Q: The target is purine nucleoside phosphorylase from Planctomycetota: MFRLSVEVEETAAAVRRRWNRRPKAGIILGTGLGSLTDGIDVEASIAYDDLPYFPQATALSHAGRLICGKLGGVDVLVMEGRFHLYEGYSLDQITLPVRVMQELGAQLLVVSNASGGMNPYYHSGDIMLMEDHINMMWRSPLVGHTDEGKLAERFPDMSSPYDRRLLKLAAKVARRESIRFHQGVYVAMSGPNYETRAEYRFLRQIGGDVVGMSTVPEVIVARQCGLQVLALSTVTNICLPDDLGRVGKYDVINAAKAAEPKLRRIVREVIREA

The starting minibinder is: MTVLEQVQERLEENAEEFERVRKRARDDDDDALAEMAKIRQEFFDYYQELADGLTDDEKDEVYEAYHRLMY

Predicted complex (target, then binder):
């Protein structure tokens, strides 16, 4: 059964009818990177409605457009808005764009997200370079795909899912730009509800530094497809289990605003120098 | 005194204070965590005012020490 391969080929063809360059990188924008597109020499902008098999972005601040163009002279595909499991989409739908990016020739994937900080040394507005993840969604986007593995690894190695060279490059850029950053572990939860205090304590005890509701399905598929991955998390709120009722919604907004220019600089320079 | 030497001296001073707070902290000590966060922020604010006077290699050196001593 090769239904997914057909969907990927048809979607890639739709993109190529509007933009015929081979991207070096795919970029998935989460909360905090909306202004990255201001620095792109846009050659095509395609609404998700105009792409076969693409679902719609329903989350706040996700525009639902695929931007094709140049970032710092480098050919890129940029998703302005991603899909989440809590929106009711399947893992196949969430990860289809990553397979399309690979089909179009992308060699690396850059993903951004927003997360709650469980590591007490993290502050709102900080950037965490994702060095690893823990998948507490309890599901893999690879389940149920069989002979499609002739062209993609059925049992992808996940020992180093976030590319060490890209992490070193991102860290070097952050130091050069005097940006405070961490390196750590992202825990993926399905959502949409937030975690209880006991859940935060558990997630921290098992090695999580931040928690969010995205990214990990895309990374698993990216690794199956042989893409190098850099993922950056903005700490938008602090999730300490013993901090009574402290959810700073204005801190979240301010953290996202403060981090956006920093993320833009890191992403641009990594893509240019990678 | 060079800019690098000024930054390194301040880092050492803040790191000593940080370590004293960490050593006396109990598990789940929110006051100690807040104090350590304040020490880190004070160093980084100071560093950012001086960072333009450092080479890229010098910045790498400061970050390596910062991550080793303040985490």
């Amino acid at each position: 059964m090769f239904r997914l391969s057909v969907e990927v080929e048809e979607t890639a063809a739709a993109v190529r009818r509007r933009w015929n360059r081979r991207p070096k990188a795919g970029i998935i924008l989460g909360t905090g990177l909306g202004s990255l597109t201001d620095g792109i020499d846009v050659e095509a902008s395609i609404a998700y409605d105009d792409l076969p098999y693409f679902p719609q972005a329903t989350a706040l601040s996700h525009a639902g457009r695929l931007i094709c163009g140049k970032l710092g002279g480098v050919d890129v595909l940029v998703m302005e808005g991603r899909f989440h499991l809590y929106e009711g989409y399947s893992l196949d739908q969430i990860t289809l764009p990553v397979r399309v990016m690979q089909e179009l020739g992308a060699q690396l994937l850059v993903v951004s997200n927003a997360s709650g900080g469980m590591n007490p040394y993290y502050h709102s507005g900080d950037i965490m370079l994702m060095e690893d993840h823990i998948n507490m969604m309890w599901r893999s986007p690879l389940v149920g795909h069989t002979d499609e593995g002739k062209l993609a690894e059925r049992f992808p190695d996940m020992s180093s899912p976030y590319d060490r060279r890209l992490l070193k490059l991102a860290a070097k850029v952050a130091r050069r730009e005097s940006i405070r950053f961490h390196q750590g572990v992202y825990v993926a939860m399905s959502g949409p509800n937030y975690e209880t205090r006991a859940e935060y304590r558990f997630l921290r005890q098992i090695g999580g530094d931040v928690v969010g509701m995205s990214t990990v399905p895309e990374v698993i598929v990216a690794r199956q497809c042989g893409l190098q991955v850099l993922a950056l998390s903005t700490v938008t709120n602090i999730c300490l289990p013993d901090d009574l009722g402290r959810v700073g919604k204005y801190d979240v907004i301010n953290a996202a605003k403060a981090a956006e220019p920093k993320l833009r600089r890191i992403v641009r320079e990594v893509i240019r120098e990678a | 005194m060079t800019v690098l030497e000024q930054v390194q001296e301040r880092l050492e001073e803040n790191a000593e204070e940080f370590e004293r707070v960490r050593k006396r902290a109990r598990d789940d000590d929110d006051d100690a965590l807040a104090e350590m966060a304040k020490i880190r922020q004070e160093f980084f604010d100071y560093y950012q005012e001086l960072a333009d006077g450092l080479t890229d290699d010098e910045k790498d050196e400061v970050y390596e020490a910062y991550h080793r001593l303040m985490y």

A: Every structure and binding outcome here is computed rather than measured.

Q: The first mutant changes binder Phe44 to Met and Tyr47 to Leu. Phe44 rests on target Ser178 and Arg180, while Tyr47 grazes Arg175 and Ser178. Is that bad news for binding?

A: Yes, predicted binding falls sharply. No reliable pose emerges, so contacts cannot say which lost ring matters. The starting design remains the template for further edits.

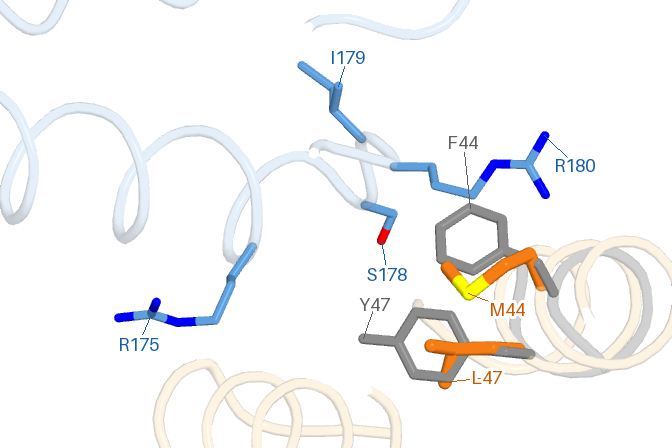
Phe44 to Met and Tyr47 to Leu, overlaid on the earlier pose near Ser178 and Arg180, with old side chains gray, new ones orange and target residues blue. In every panel, a dashed line is a polar contact in that particular model; some don't hold up in repeat predictions, and the text doesn't count them.

Q: Binder Asp60 salt-bridges target Arg175. Tyr63 lies against Arg175 and Phe181 and hydrogen-bonds to the Ile179 backbone. Is Asp60 to Lys with Tyr63 to Leu a gain-of-binding mutant?

A: No, it is predicted to lose heavily, with no trustworthy pose. Lysine probably repels Arg175, and leucine lacks tyrosine's hydrogen-bonding hydroxyl.

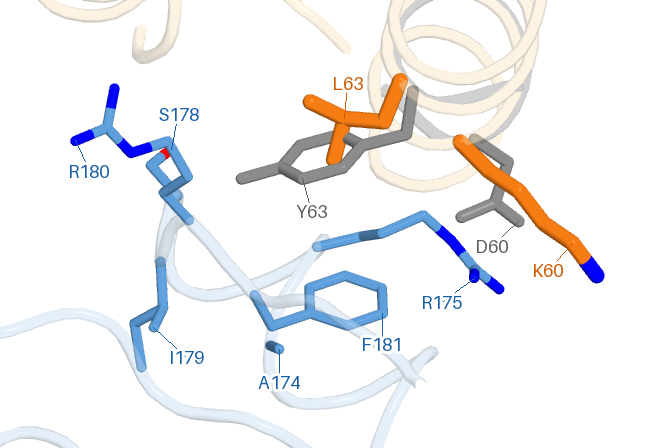
Asp60 to Lys and Tyr63 to Leu, overlaid on the earlier pose near Arg175, Ile179 and Phe181.

Q: Assume Leu33 to Tyr and Met36 to Glu, where the old residues cover target Pro120 and Tyr121 respectively. Is binding predicted to drop?

A: Yes, so the template stays. Tyr33 still meets Pro120, but Glu36 only brushes Tyr121. A carboxylate is probably a poor substitute for methionine against an aromatic ring.

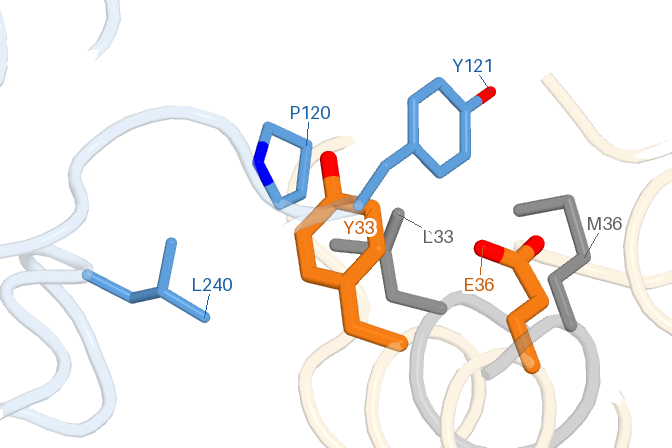
Leu33 to Tyr and Met36 to Glu beside Pro120 and Tyr121.

Q: Consider Glu9 to Ala, Ala37 to Gly, His67 to Asn and Tyr71 to Ala. Glu9 has no steady partner, Ala37 grazes target His123, and His67 grazes Phe181. Tyr71 touches Tyr121 and hydrogen-bonds to His182. Better or worse than the template?

A: Far worse in the prediction, with no dependable pose. Removing Tyr71 sacrifices the most contact, but four simultaneous edits leave the cause open.

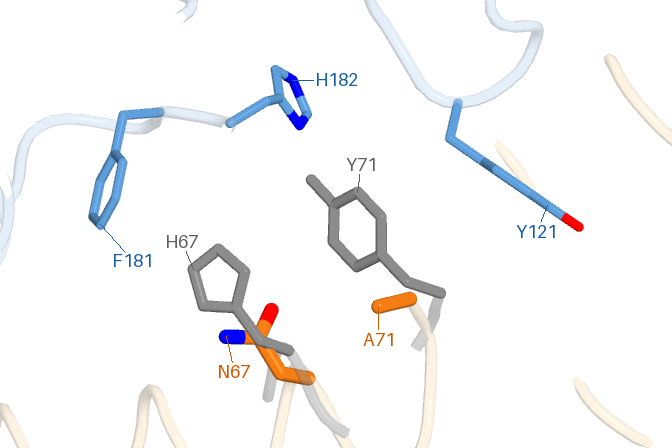
Tyr71 to Ala and His67 to Asn near Tyr121, Phe181 and His182.

Q: Now take Leu33 to His, Ala37 to Gly, Arg40 to Gln and Gln41 to Lys. Leu33 contacts target Pro120, Ala37 skims His123, Arg40 bonds to Tyr121's backbone, and Gln41 bonds to Arg180. Bad news?

A: No, predicted binding improves, and this becomes the template. His33 keeps Pro120 and adds packing and a hydrogen bond with target Tyr121. Gln40 leans on Tyr121 and Lys41 on His123, while binder Tyr71 leaves Tyr121. Histidine's polar ring may suit this spot, though no edit earns individual credit.

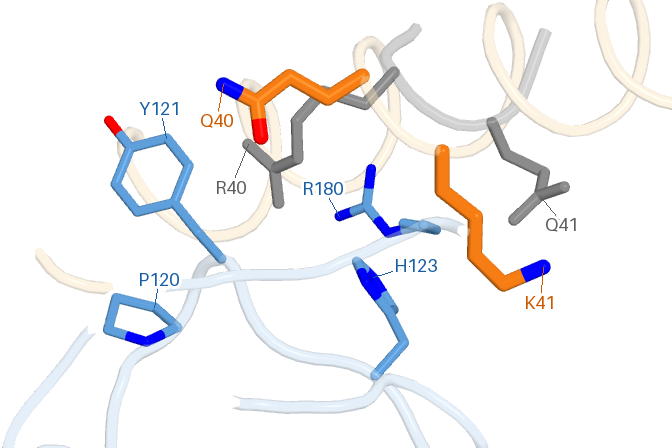
Arg40 to Gln and Gln41 to Lys near Tyr121, His123 and Arg180.

Q: Binder Asp31 has no steady contact, and Lys38 just reaches target His123. Does Asp31 to Pro with Lys38 to Asp gain binding?

A: Yes, a gain is predicted, and both edits join the template. Asp38 hydrogen-bonds to His123, plausibly because a carboxylate accepts a bond from the imidazole. Pro31 makes no lasting contact, but could help by stabilizing the start of its helix.

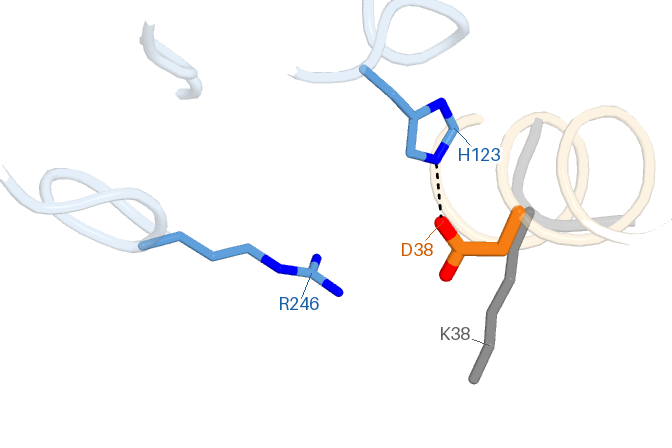
Lys38 to Asp near His123 and Arg246.

Q: Suppose we introduce Lys41 to Phe and Asp60 to Ser. Lys41 rests on target His123, and Asp60 pairs with Arg175. Should we expect a drop?

A: Yes, a large one is predicted. Phe41 touches both His123 and Arg180, but Ser60 loses the salt bridge, and binder Asp56 and Lys59 lose contacts with target Arg176. Both mutants lacking Asp60 fare poorly, suggesting its charge matters.

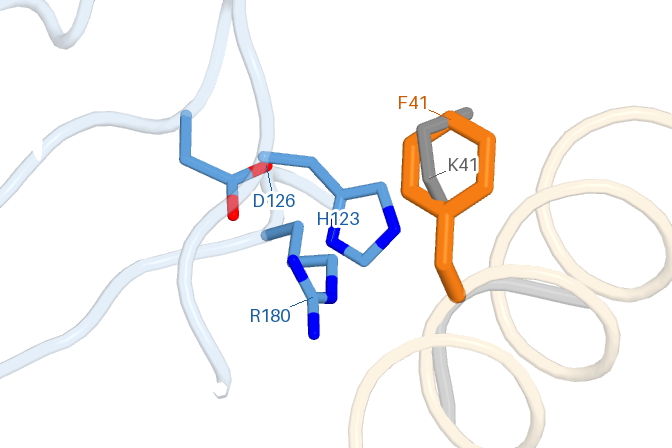
Lys41 to Phe near His123, Asp126 and Arg180.

Q: Binder Phe44 sits against target Arg180, which Tyr66 touches lightly. If I order Phe44 to Leu with Tyr66 to Phe, should it bind better or worse?

A: Much worse, by prediction, and no convincing pose appears. Short, branched leucine may cover the arginine poorly, although the lost hydroxyl at 66 could contribute.

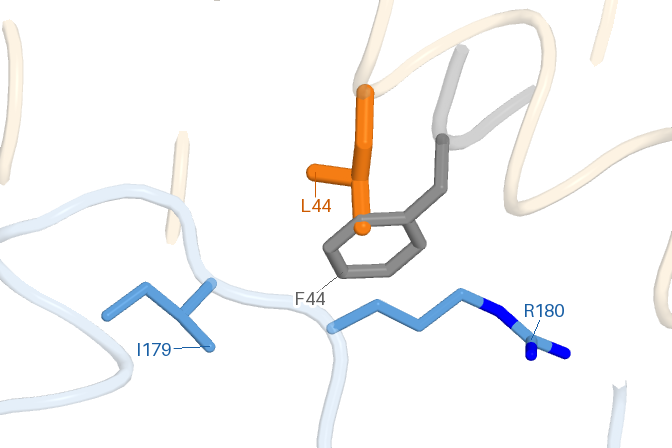
Phe44 to Leu beside Ile179 and Arg180.

Q: In the template, Gln40 contacts target Tyr121 and hydrogen-bonds to Arg180, where Phe44 also rests. Is Gln40 to Tyr with Phe44 to Gln bad news?

A: Yes, predicted binding is far weaker, and the pose is unresolved. Tyrosine might crowd position 40, while glutamine removes the nonpolar surface at 44.

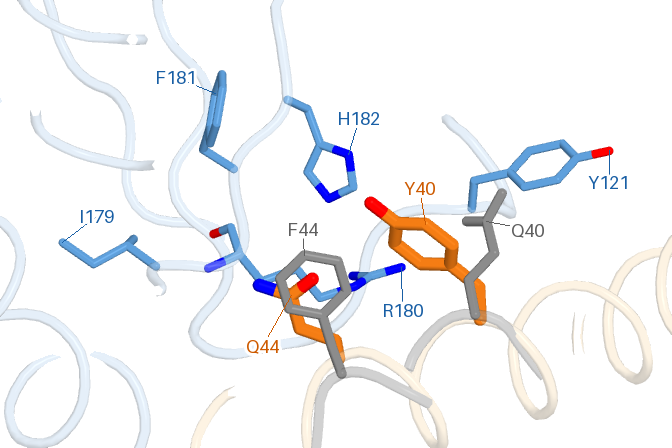
Gln40 to Tyr and Phe44 to Gln, overlaid on the earlier pose near Tyr121 and Arg180.

Q: Would Phe44 to Met with Tyr66 to Met, replacing that firm contact and that light one with target Arg180, count as a gain?

A: No, predicted binding is about level, and the template stands. Met44 still lies on Arg180, while Met66 has no steady partner. Binder Lys41 gains contact with Arg180 as Gln40 loses its bond there. A ring at 44 thus seems dispensable, which casts suspicion on Tyr47 to Leu in the first mutant, though that template differed.

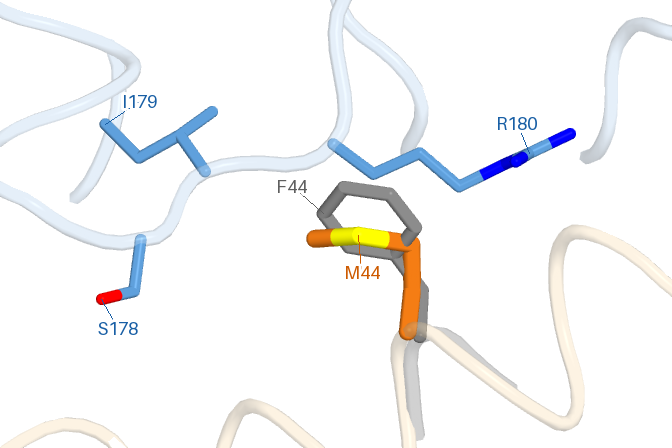
Phe44 to Met beside Ser178, Ile179 and Arg180.

Q: Assume Gly37 to Gln and Gln40 to Asp. Gly37 skims target Pro120, Tyr121, His123 and Arg180, and Gln40 engages Tyr121 and Arg180. Does predicted binding fall?

A: Yes, it falls. Both new residues contact His123, and Asp40 salt-bridges Arg180. However, the pose shifts, pulling binder His33 and Met36 off target Tyr121. The new contacts apparently cannot repay that loss.

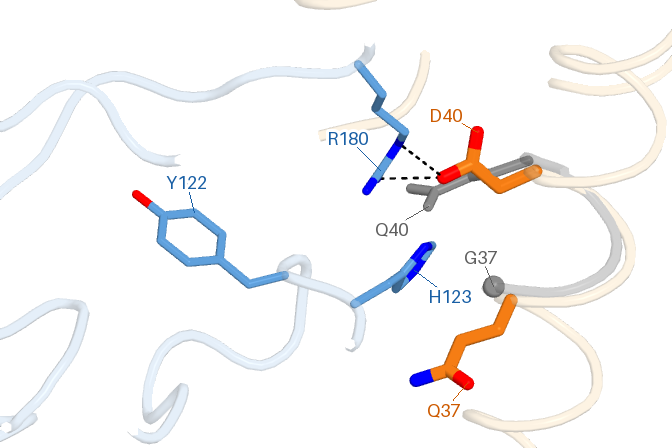
Gly37 to Gln and Gln40 to Asp near His123 and Arg180, with the old binder overlaid on the new pose.

Q: Binder Ala34 grazes target Pro120 and Leu240, and Phe44 covers Arg180. Is Ala34 to Val with Phe44 to Trp better or worse?

A: Neither; the prediction is about the same, so the template is kept. Both new residues retain the old contacts, and binder Lys59 adds a hydrogen bond to target Ser178. The extra bulk seems merely tolerated.

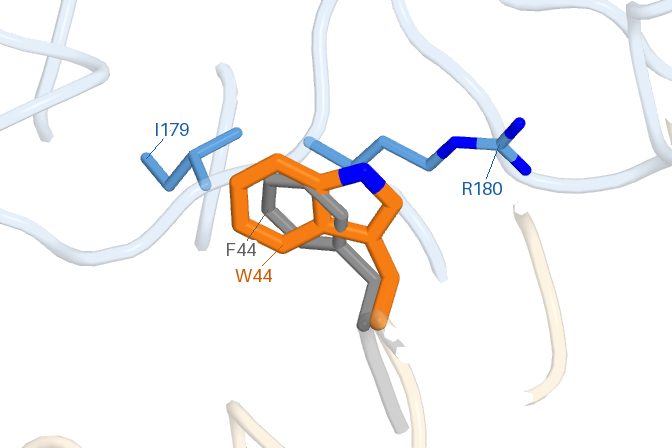
Phe44 to Trp beside Ile179 and Arg180.

Q: What about Ala34 to Lys with Glu64 to Asp? Ala34 is only lightly against target Pro120 and Leu240, and Glu64 has no steady contact. Bad news?

A: No, good news in the prediction, and both edits enter the template. Lys34 packs against Leu240, presumably through its long hydrocarbon stem. Asp64 salt-bridges target Arg175, perhaps because its shorter chain positions the charge better. The Lys59 bond to Ser178 appears here too. Either edit could be responsible.

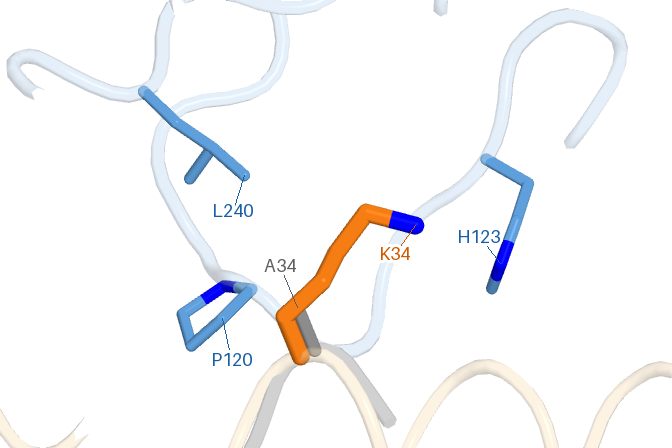
Ala34 to Lys near Pro120, His123 and Leu240.

Q: Binder Phe18 rests on target Tyr121, while Glu49 has no regular partner. Does Phe18 to Arg with Glu49 to Lys gain binding?

A: No, a loss is predicted. Arg18 hydrogen-bonds to Tyr121, but binder His33 loses its own bond there, and Lys49 finds no partner. Giving up aromatic packing for a competing bond looks like a poor trade.

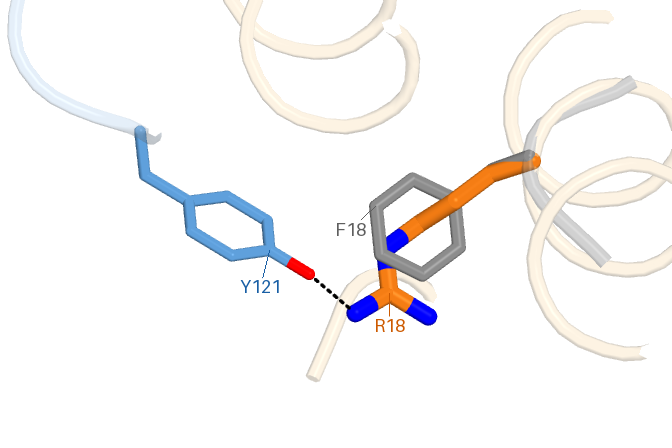
Phe18 to Arg beside Tyr121.

Q: Which design is best overall?

A: The template carrying Asp31 to Pro, Leu33 to His, Ala34 to Lys, Ala37 to Gly, Lys38 to Asp, Arg40 to Gln, Gln41 to Lys and Glu64 to Asp. It has a confidently modelled interface and far better predicted binding than the start: MTVLEQVQERLEENAEEFERVRKRARDDDDPAHKEMGDIQKEFFDYYQELADGLTDDEKDEVYDAYHRLMY

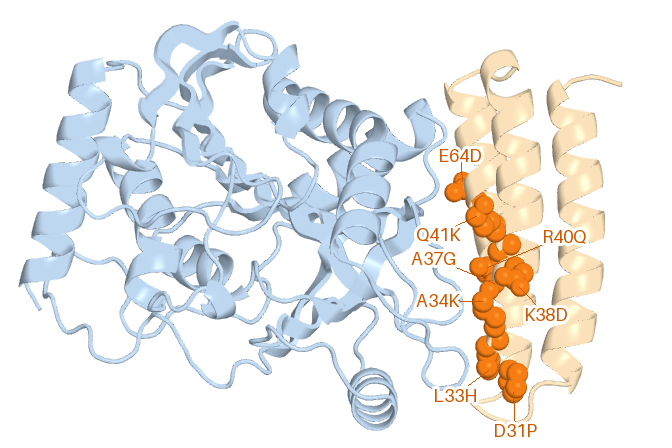
The final complex, with the target pale blue, the binder pale orange and changed side chains as orange spheres.

Q: What does this target want from a binder?

A: The predictions favor surrounding target Tyr121 with nonpolar Phe18 and Met36, plus Gln40 and a hydrogen-bonding His33. Nearby, they favor Asp38 bonding to target His123 and a long side chain at 34 reaching Leu240.

Along target Arg175 to Phe181, they favor acidic residues at binder 60 and 64, tyrosines at 47 and 63, and Phe, Met or Trp at 44 against Arg180.

They disfavor removing the charge at 60, Leu or Gln at 44, charged residues at 18 or 36, and new contacts that cost the hold on Tyr121. Since every mutant combines edits, each preference is an inference.